# Reading an antibody interface on a bacterial STAS/SEC14 domain protein

An arginine on one helix of the target sits where both chains of the antibody meet the surface. It carries a positive charge but is bordered by a glycine and a methionine, with an isoleucine nearby, so a binder must satisfy a charge and cover greasy surface in the same small area. The target is a STAS/SEC14 domain-containing protein from bacteria, and the binder is an antibody Fv, a heavy and a light variable domain. Both the structures and the outcomes below are computed, not measured, and experiments could disagree with them.

Target sequence: MPITSHIDKAKDLTIFKVTGVLSFDIALPVVKAFYDGDPTMHVLWDLTDTTDVQFTSEEVLSIVRFKPRYEGKRDLGKTAFVAQKDVLFGLSRMFEIQSGIEEAPYPIMVFRSLYEAHQWLDES

Starting antibody: VH: EVQLVESGGGLVQPGGSLRLSCAASGFTLSNDLMHWVRQAPGKGLEWVASILARAGGTSYADSVKGRFTISADTSKNTAYLQMNSLRAEDTAVYYCAREAIVDSDIPAMVYWGQGTLVTVSS VL: DIQMTQSPSSLSASVGDRVTITCRASQSIYLRLAWYQQKPGKAPKLLIYSASTLQSGVPSRFSGSRSGTDFTLTISSLQPEDFATYYCQQASIYRNTFGQGTKVEIK

Here is the predicted structure of the unmutated complex.
């Protein structure tokens, strides 16, 4: 399974670890299941073992615009992306920026290391 | 070498229109945030508008919403600022600036043009 | 919108002085802050991004720091070429804001 999840209840955090290729068809069911269930306040997308991210511009926009359907579920919860490879980092940054333009209700940030991401997620 | 060259500034009457251009070289516009920042005579910097060039996402300062339109033509490697319903308070030097996204992890305006002067006066 | 309150508006200092300029965000921006230098008649130049990371080619006498929503630009030993106006900026496409600027004059 290319996406595995781990819940850290003490931090109210779900970690999605992606191995191999991340695409719209793989990501969307995971995002839907997260929000249809009992979502945690915070989310971390760990792309450190991800080999590629395959989204069209339209698919990126679809994911960005998906968030309003679940407004209020996470009460301004943080979403972090961790990508070490330049291409994955850049694509994650484009998602962050598009989410800001679409006035996403959740703070989103992109990091190169898990350490940096956890520092931000732990900051009150 | 990354270069940004603004053009299209000049003298215009209140209520008039101008179109500024920012010609880019040394990079592909489609992978960048392009910004317009203005500076009134003797005043500080004021962010005006931004565009994510290929995707077309835009954002505007409240002071210009509904009057100004930022756009990009990736085939010409050029960003534009269409300024309508100009007011005296729009008088400023207008800079374009580049923030790289895919090719860089610097979340800031690294490259700037030298600016173009817009004077709104009767 | 996020307000960036910068102080002082101006200062005079001698070559070799330690200069400190502060910027306060009206709400949390984490590390999304940049510092720029602008000399008369010139475009701004990036000094520091992500609150404390020095841009390539910028002298090591420049440094940035953060405490919560308070950000500081420090020049450890002021040089004659540091005569300029300095701006902080909240670095976000959808809510970009500059501080009012600090003019540094060298005696």

Residues are numbered sequentially along each chain, not by an antibody scheme. The arginine is target Arg93. In the starting design, heavy-chain Glu99 formed a salt bridge with it, while heavy-chain Leu33, Leu52 and Ile101 covered target Ile97. Heavy-chain Asp105 paired with target Arg112. On the light chain, Arg32 paired with target Glu96, and Tyr30 lay against target Met109, Trp120 and Glu123. Each candidate below is compared with the reference, meaning the best design up to that point.

## Heavy-chain Gly57Met + light-chain Arg32Val

Heavy-chain Gly57, in CDR-H2, came only marginally near target Gln98 and Ile101. Light-chain Arg32, in CDR-L1, formed a salt bridge with target Glu96 and also covered Met109. This candidate was flagged as probably far looser than the reference, which stayed unchanged. No reliable placement was predicted, so there are no new contacts to read. Valine cannot replace arginine's charge, which may have contributed, but the two mutations were not separated.

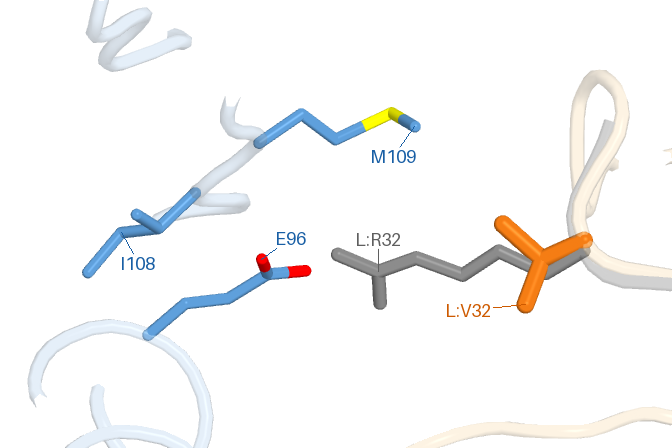
Light-chain Arg32Val laid onto the earlier design's pose, with the old side chain in gray, the new one in orange and target Glu96, Ile108 and Met109 in blue. Throughout, dashed lines are the polar contacts of just the one model drawn; the text follows the consensus of the predictions, so the two can differ.

## Light-chain Tyr30Gln

Tyr30, in CDR-L1, rested against target Met109, Trp120 and Glu123. With glutamine there instead, binding was expected to decrease sharply relative to the reference, and the mutation was dropped. The prediction again gave no dependable pose. Glutamine is polar and lacks an aromatic ring, so it was probably a poor substitute beside a methionine and a tryptophan.

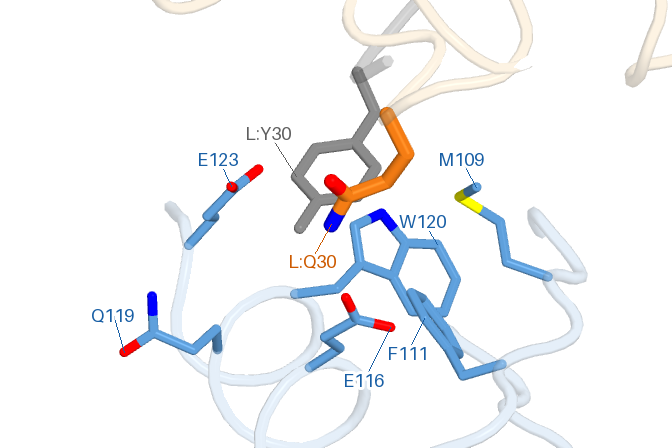
Light-chain Tyr30Gln near target Met109, Phe111, Glu116, Gln119, Trp120 and Glu123.

## Heavy-chain Glu99Asn

Glu99, in CDR-H3, held the salt bridge to target Arg93. The predicted effect of the mutation was strongly unfavorable for binding, and glutamate was kept. The antibody could not be placed with confidence. Asparagine is close in character but shorter and uncharged, so the likeliest reason is the loss of the negative charge facing Arg93.

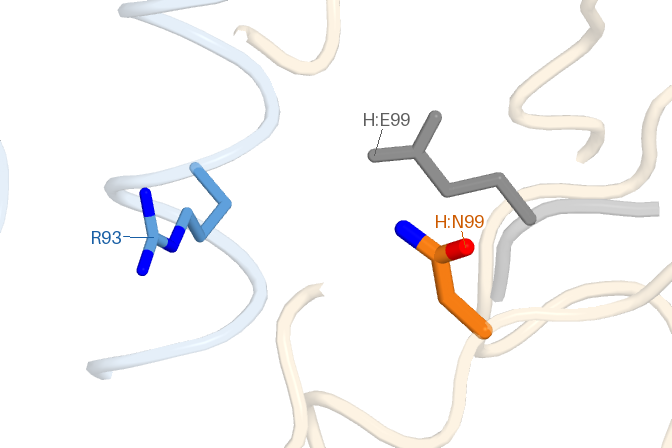
Heavy-chain Glu99Asn beside target Arg93.

## Heavy-chain Ile101Val + Asp103Gly

Both residues are in CDR-H3. Ile101 covered target Arg93, Met94 and Ile97, whereas Asp103 had no steady contact with the target. This candidate was flagged as probably tighter than the reference, by a clear margin, and both mutations were carried forward. Val101 kept the same three neighbors, and Gly103 still touched nothing consistently. The contacts therefore do not explain the gain, and it cannot be assigned to either mutation alone.

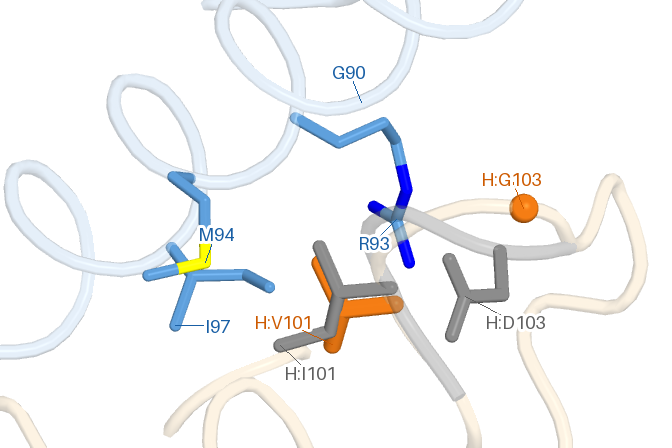
Heavy-chain Ile101Val and Asp103Gly near target Gly90, Arg93, Met94 and Ile97.

## Light-chain Arg32Asn + Arg95Asn

In the updated reference, the Arg32 side chain also hydrogen-bonded to the backbone of target Ile108, in addition to its salt bridge with Glu96 and its packing on Met109. Arg95, in CDR-L3, had no steady contact. Once both asparagines were in place, binding was expected to fall far below the reference, so neither was kept. No trustworthy pose emerged. Asparagine is short and neutral and cannot form a salt bridge with Glu96, which may be the main cost, although Arg95Asn changed at the same time.

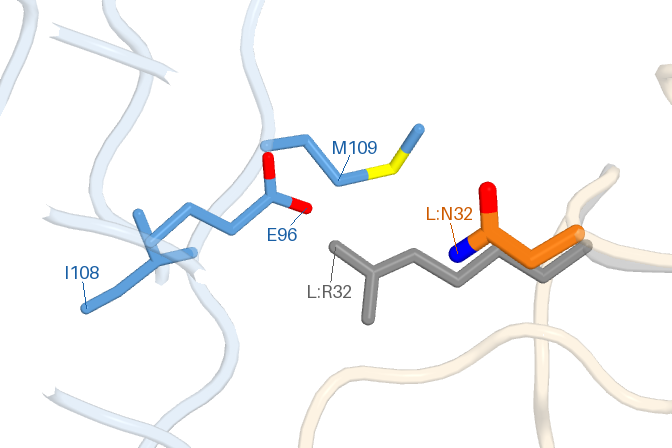
Light-chain Arg32Asn near target Glu96, Ile108 and Met109.

## Heavy-chain Asp105Trp + light-chain Arg95Pro

Asp105, in CDR-H3, packed against target Arg112 and formed a salt bridge with it. Light-chain Arg95 still had no steady contact. The predicted effect was unfavorable for binding, though less severe than a collapse, and the reference stood. Trp105 lay on target Phe89 and Arg93, Pro95 reached Ile101, and the whole pose shifted. Heavy-chain Val101 gave up Arg93 and Met94 for Phe89, and heavy-chain Leu52 exchanged Ile97 for Gly90. Losing the charge pairing with Arg112 may have outweighed the added aromatic surface, but the paired change leaves this open.

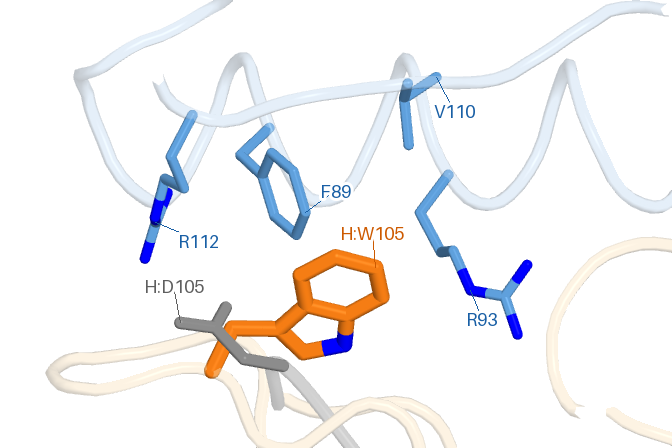
Heavy-chain Asp105Trp near target Phe89, Arg93, Val110 and Arg112.

## Heavy-chain Val102Phe

Val102, in CDR-H3, covered target Gly90 and Met94. This candidate was flagged as probably tighter than the reference, again by a clear margin, and Phe102 was carried forward. The phenylalanine kept both contacts and added Leu91. Some contacts were lost elsewhere: heavy-chain Val101 with Met94, light-chain Tyr30 with Phe111, and the Arg32 hydrogen bond to the Ile108 backbone. The larger nonpolar side chain probably covered more of the greasy helix surface, enough to offset those losses.

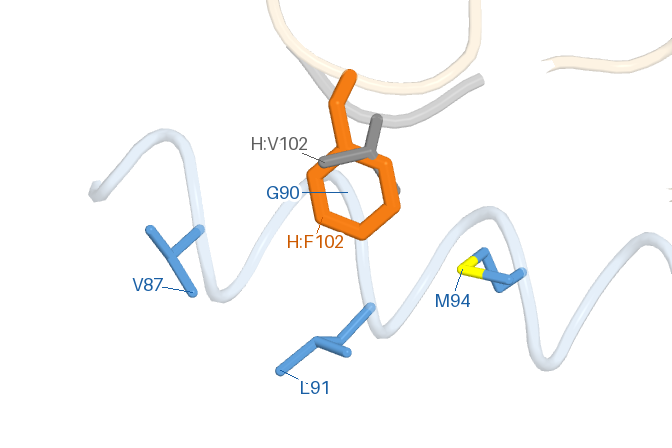
Heavy-chain Val102Phe near target Val87, Gly90, Leu91 and Met94.

## Heavy-chain Gly57Ile + light-chain Tyr30Ala

Gly57 still only skirted target Gln98 and Ile101, and Tyr30 still lay on Met109, Trp120 and Glu123. With both mutations made, binding was expected to drop far below the reference, and both were discarded. No confident placement was found. Alanine is too small to cover what tyrosine covered, which is one plausible cause, but the isoleucine may have done equal harm.

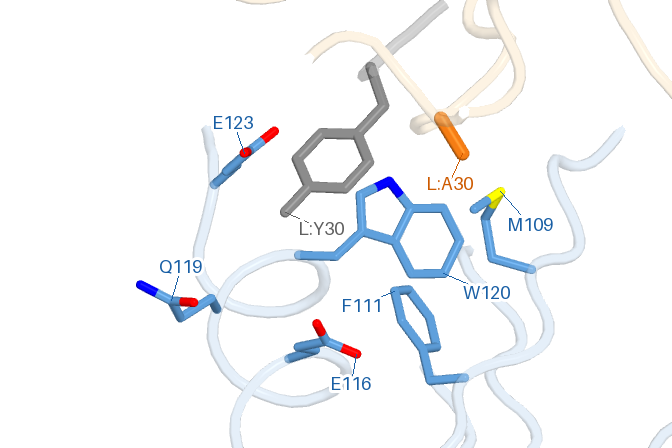
Light-chain Tyr30Ala near target Met109, Phe111, Glu116, Gln119, Trp120 and Glu123.

## Heavy-chain Ala55Leu

Ala55, in CDR-H2, made only slight contact with target Met94 and Gln98. The predicted effect was strongly favorable for binding, and Leu55 joined the reference. It packed against target Ser57, Val60, Leu61, Met94 and Gln98. The backbone of heavy-chain Gly57 also gained a hydrogen bond to Gln98, while Phe102 lost Leu91. The simplest inference is that a longer nonpolar side chain reached hydrophobic residues that alanine could not.

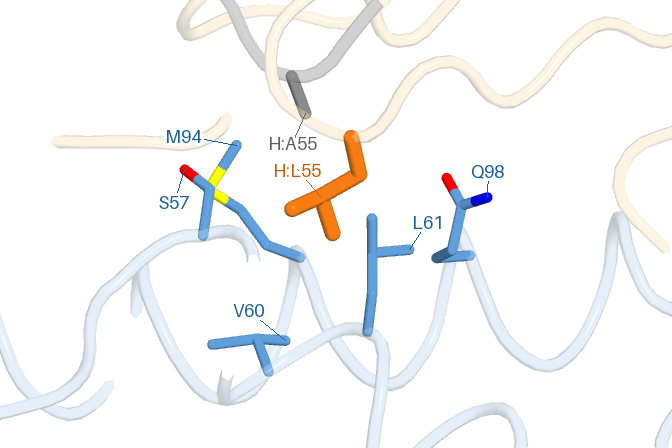
Heavy-chain Ala55Leu near target Ser57, Val60, Leu61, Met94 and Gln98.

## Heavy-chain Gly57Tyr

Gly57 now contributed its backbone hydrogen bond to target Gln98. The tyrosine candidate was flagged as probably far looser than the reference, and glycine stayed. Here a pose could be read: Tyr57 packed on target Ile97 and Ile101, but the hydrogen bond was gone and heavy-chain Leu55 no longer touched Val60 or Leu61. Light-chain Tyr30 and Tyr94 picked up Phe111 and Gly100. The bulky ring probably displaced better contacts than it made.

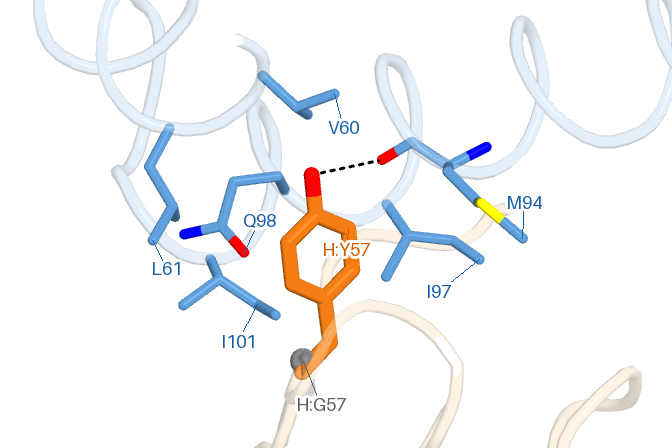
Heavy-chain Gly57Tyr, with the old binder laid onto the new pose, near target Val60, Leu61, Met94, Ile97, Gln98 and Ile101.

## Heavy-chain Ser30Leu

Ser30, in CDR-H1, came only marginally close to target Met94. With leucine there, binding was expected to stay level with the reference, which was left as it was. Leu30 was no more engaged than the serine had been, although neighboring heavy-chain Asn31 now packed on Met94. A side chain at the edge of the interface probably has little to gain from being greasier.

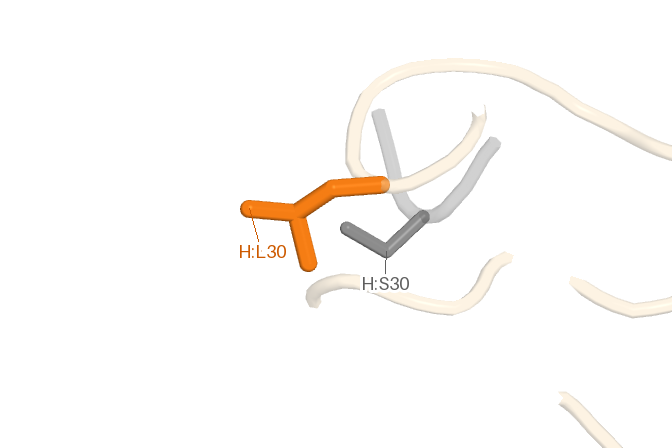
Heavy-chain Ser30Leu, with no target residue close enough to be drawn.

## Heavy-chain Ser30Leu + light-chain Tyr30Trp

Ser30 had its marginal approach to target Met94, and light-chain Tyr30 its contacts with Met109, Trp120 and Glu123. The predicted effect was neutral for binding, and neither mutation was adopted. Trp30 kept all three of the tyrosine's contacts and added Gln119. Leu30 had no steady contact, while Asn31 again reached Met94. Another large aromatic side chain appears able to fill the tyrosine's place, without a predicted benefit.

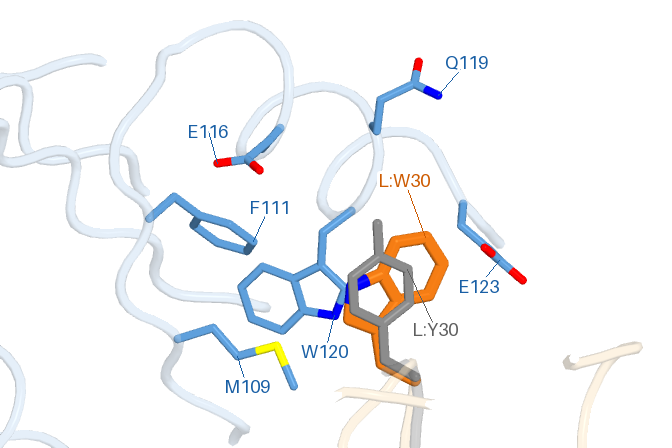
Light-chain Tyr30Trp near target Met109, Phe111, Glu116, Gln119, Trp120 and Glu123.

## Light-chain Ile93His

Ile93, in CDR-L3, only grazed target Gly100. The histidine candidate was flagged as probably indistinguishable from the reference, and isoleucine was retained. His93 packed on target Ile97, and neighboring Tyr94 gained Gly100 and Ile101. The contacts do not show why these additions brought no predicted gain.

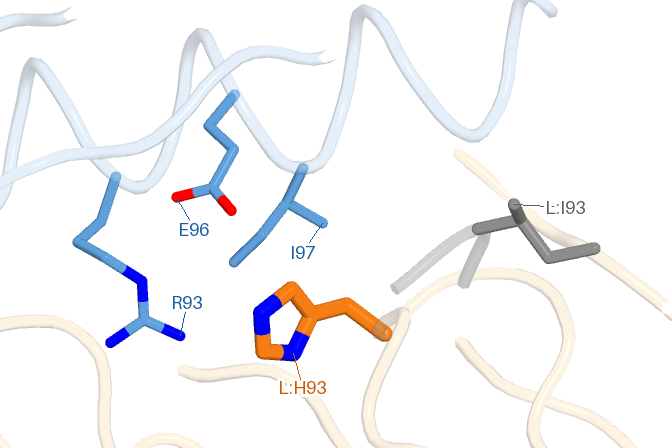
Light-chain Ile93His, with the old binder laid onto the new pose, near target Arg93, Glu96 and Ile97.

## Heavy-chain Leu52Ile + Asp105Trp

Leu52, in CDR-H2, covered target Met94 and Ile97. Asp105 packed on Phe89 and kept its salt bridge with Arg112. With both mutations in place, binding was expected to decrease plainly relative to the reference, which was kept. Ile52 held the same two contacts, and Trp105 lay on Phe89 and Arg112 without the salt bridge. Phe102 regained Leu91, but Leu55 lost Leu61. The missing charge pair is the likelier cause, though the mutations were not tested apart.

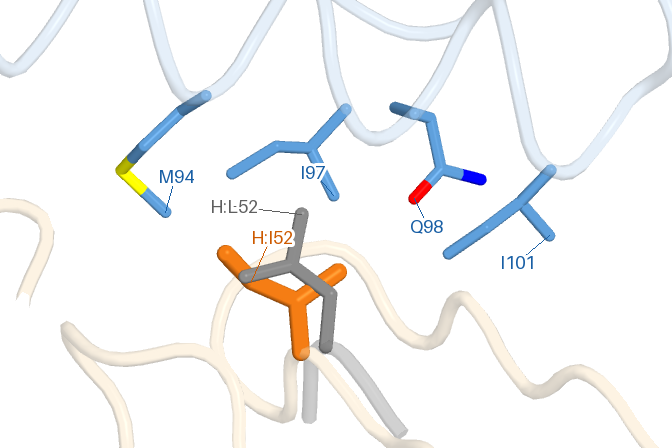
Heavy-chain Leu52Ile near target Met94, Ile97, Gln98 and Ile101.

## Heavy-chain Leu33Ala + Thr58Tyr

Leu33, in CDR-H1, packed on target Ile97, and Thr58, in CDR-H2, was only marginally near Ile101. The predicted effect was strongly unfavorable for binding, and the reference was unchanged. Ala33 lost its steady contact, while Tyr58 came no closer than threonine had. Phe102 regained Leu91, and light-chain Tyr94 added Gly100 and Ile101. The short alanine probably left Ile97 less covered, but a cost from Tyr58 cannot be excluded.

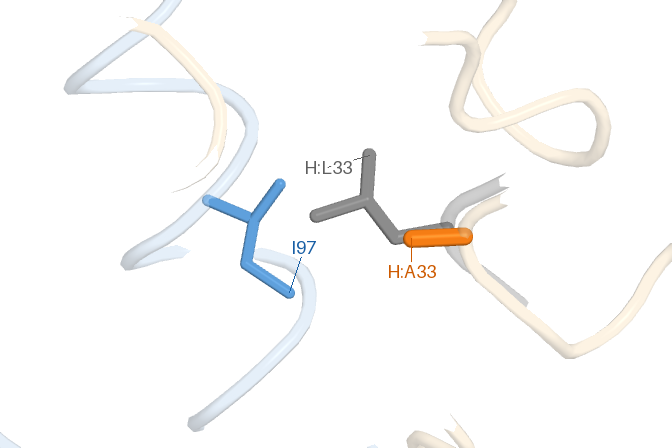
Heavy-chain Leu33Ala near target Ile97.

## The design that remained

The best design overall carried four heavy-chain mutations: Ala55Leu, Ile101Val, Val102Phe and Asp103Gly. Its light chain was that of the starting antibody. It was predicted to bind far more tightly than the starting design.

Final antibody: VH: EVQLVESGGGLVQPGGSLRLSCAASGFTLSNDLMHWVRQAPGKGLEWVASILARLGGTSYADSVKGRFTISADTSKNTAYLQMNSLRAEDTAVYYCAREAVFGSDIPAMVYWGQGTLVTVSS VL: DIQMTQSPSSLSASVGDRVTITCRASQSIYLRLAWYQQKPGKAPKLLIYSASTLQSGVPSRFSGSRSGTDFTLTISSLQPEDFATYYCQQASIYRNTFGQGTKVEIK

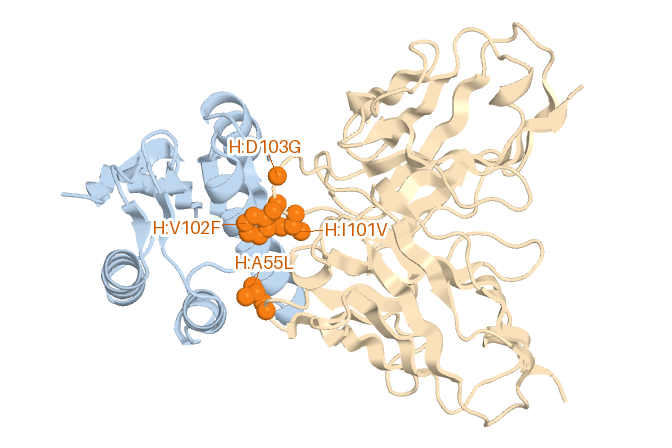
The whole final complex, with the target in pale blue, the binder in pale orange and the side chains that differ from the start as orange spheres.

## What this target wants from a binder

The predictions favor nonpolar side chains over the helix surface around target Met94 and Ile97. Heavy-chain position 55 wants a leucine long enough to reach Val60 and Leu61, and position 102 favors phenylalanine over valine. Leucine at position 33 looks worth keeping, though its replacement was tested only alongside another change. Valine at 101 came with glycine at 103, so their separate merits are unknown.

Charges need partners. Glutamate at heavy-chain position 99 suits target Arg93, and even asparagine was predicted to fail there. Aspartate at heavy-chain 105 for Arg112, and arginine at light-chain 32 for Glu96, also appear valuable, with the caution that every test of them included a second mutation.

Light-chain position 30 calls for a large aromatic: tyrosine served well and tryptophan seemed tolerated, while glutamine was predicted to be much worse. Heavy-chain position 57 should stay glycine. Tyrosine alone was strongly disfavored there, and methionine and isoleucine appeared only in candidates that fared badly. Heavy-chain 30 and light-chain 93, at the margins, seem to offer little. What to avoid, then, is bulk at position 57, neutral replacements for the paired charges, and small or polar side chains where an aromatic covers Met109 and Trp120.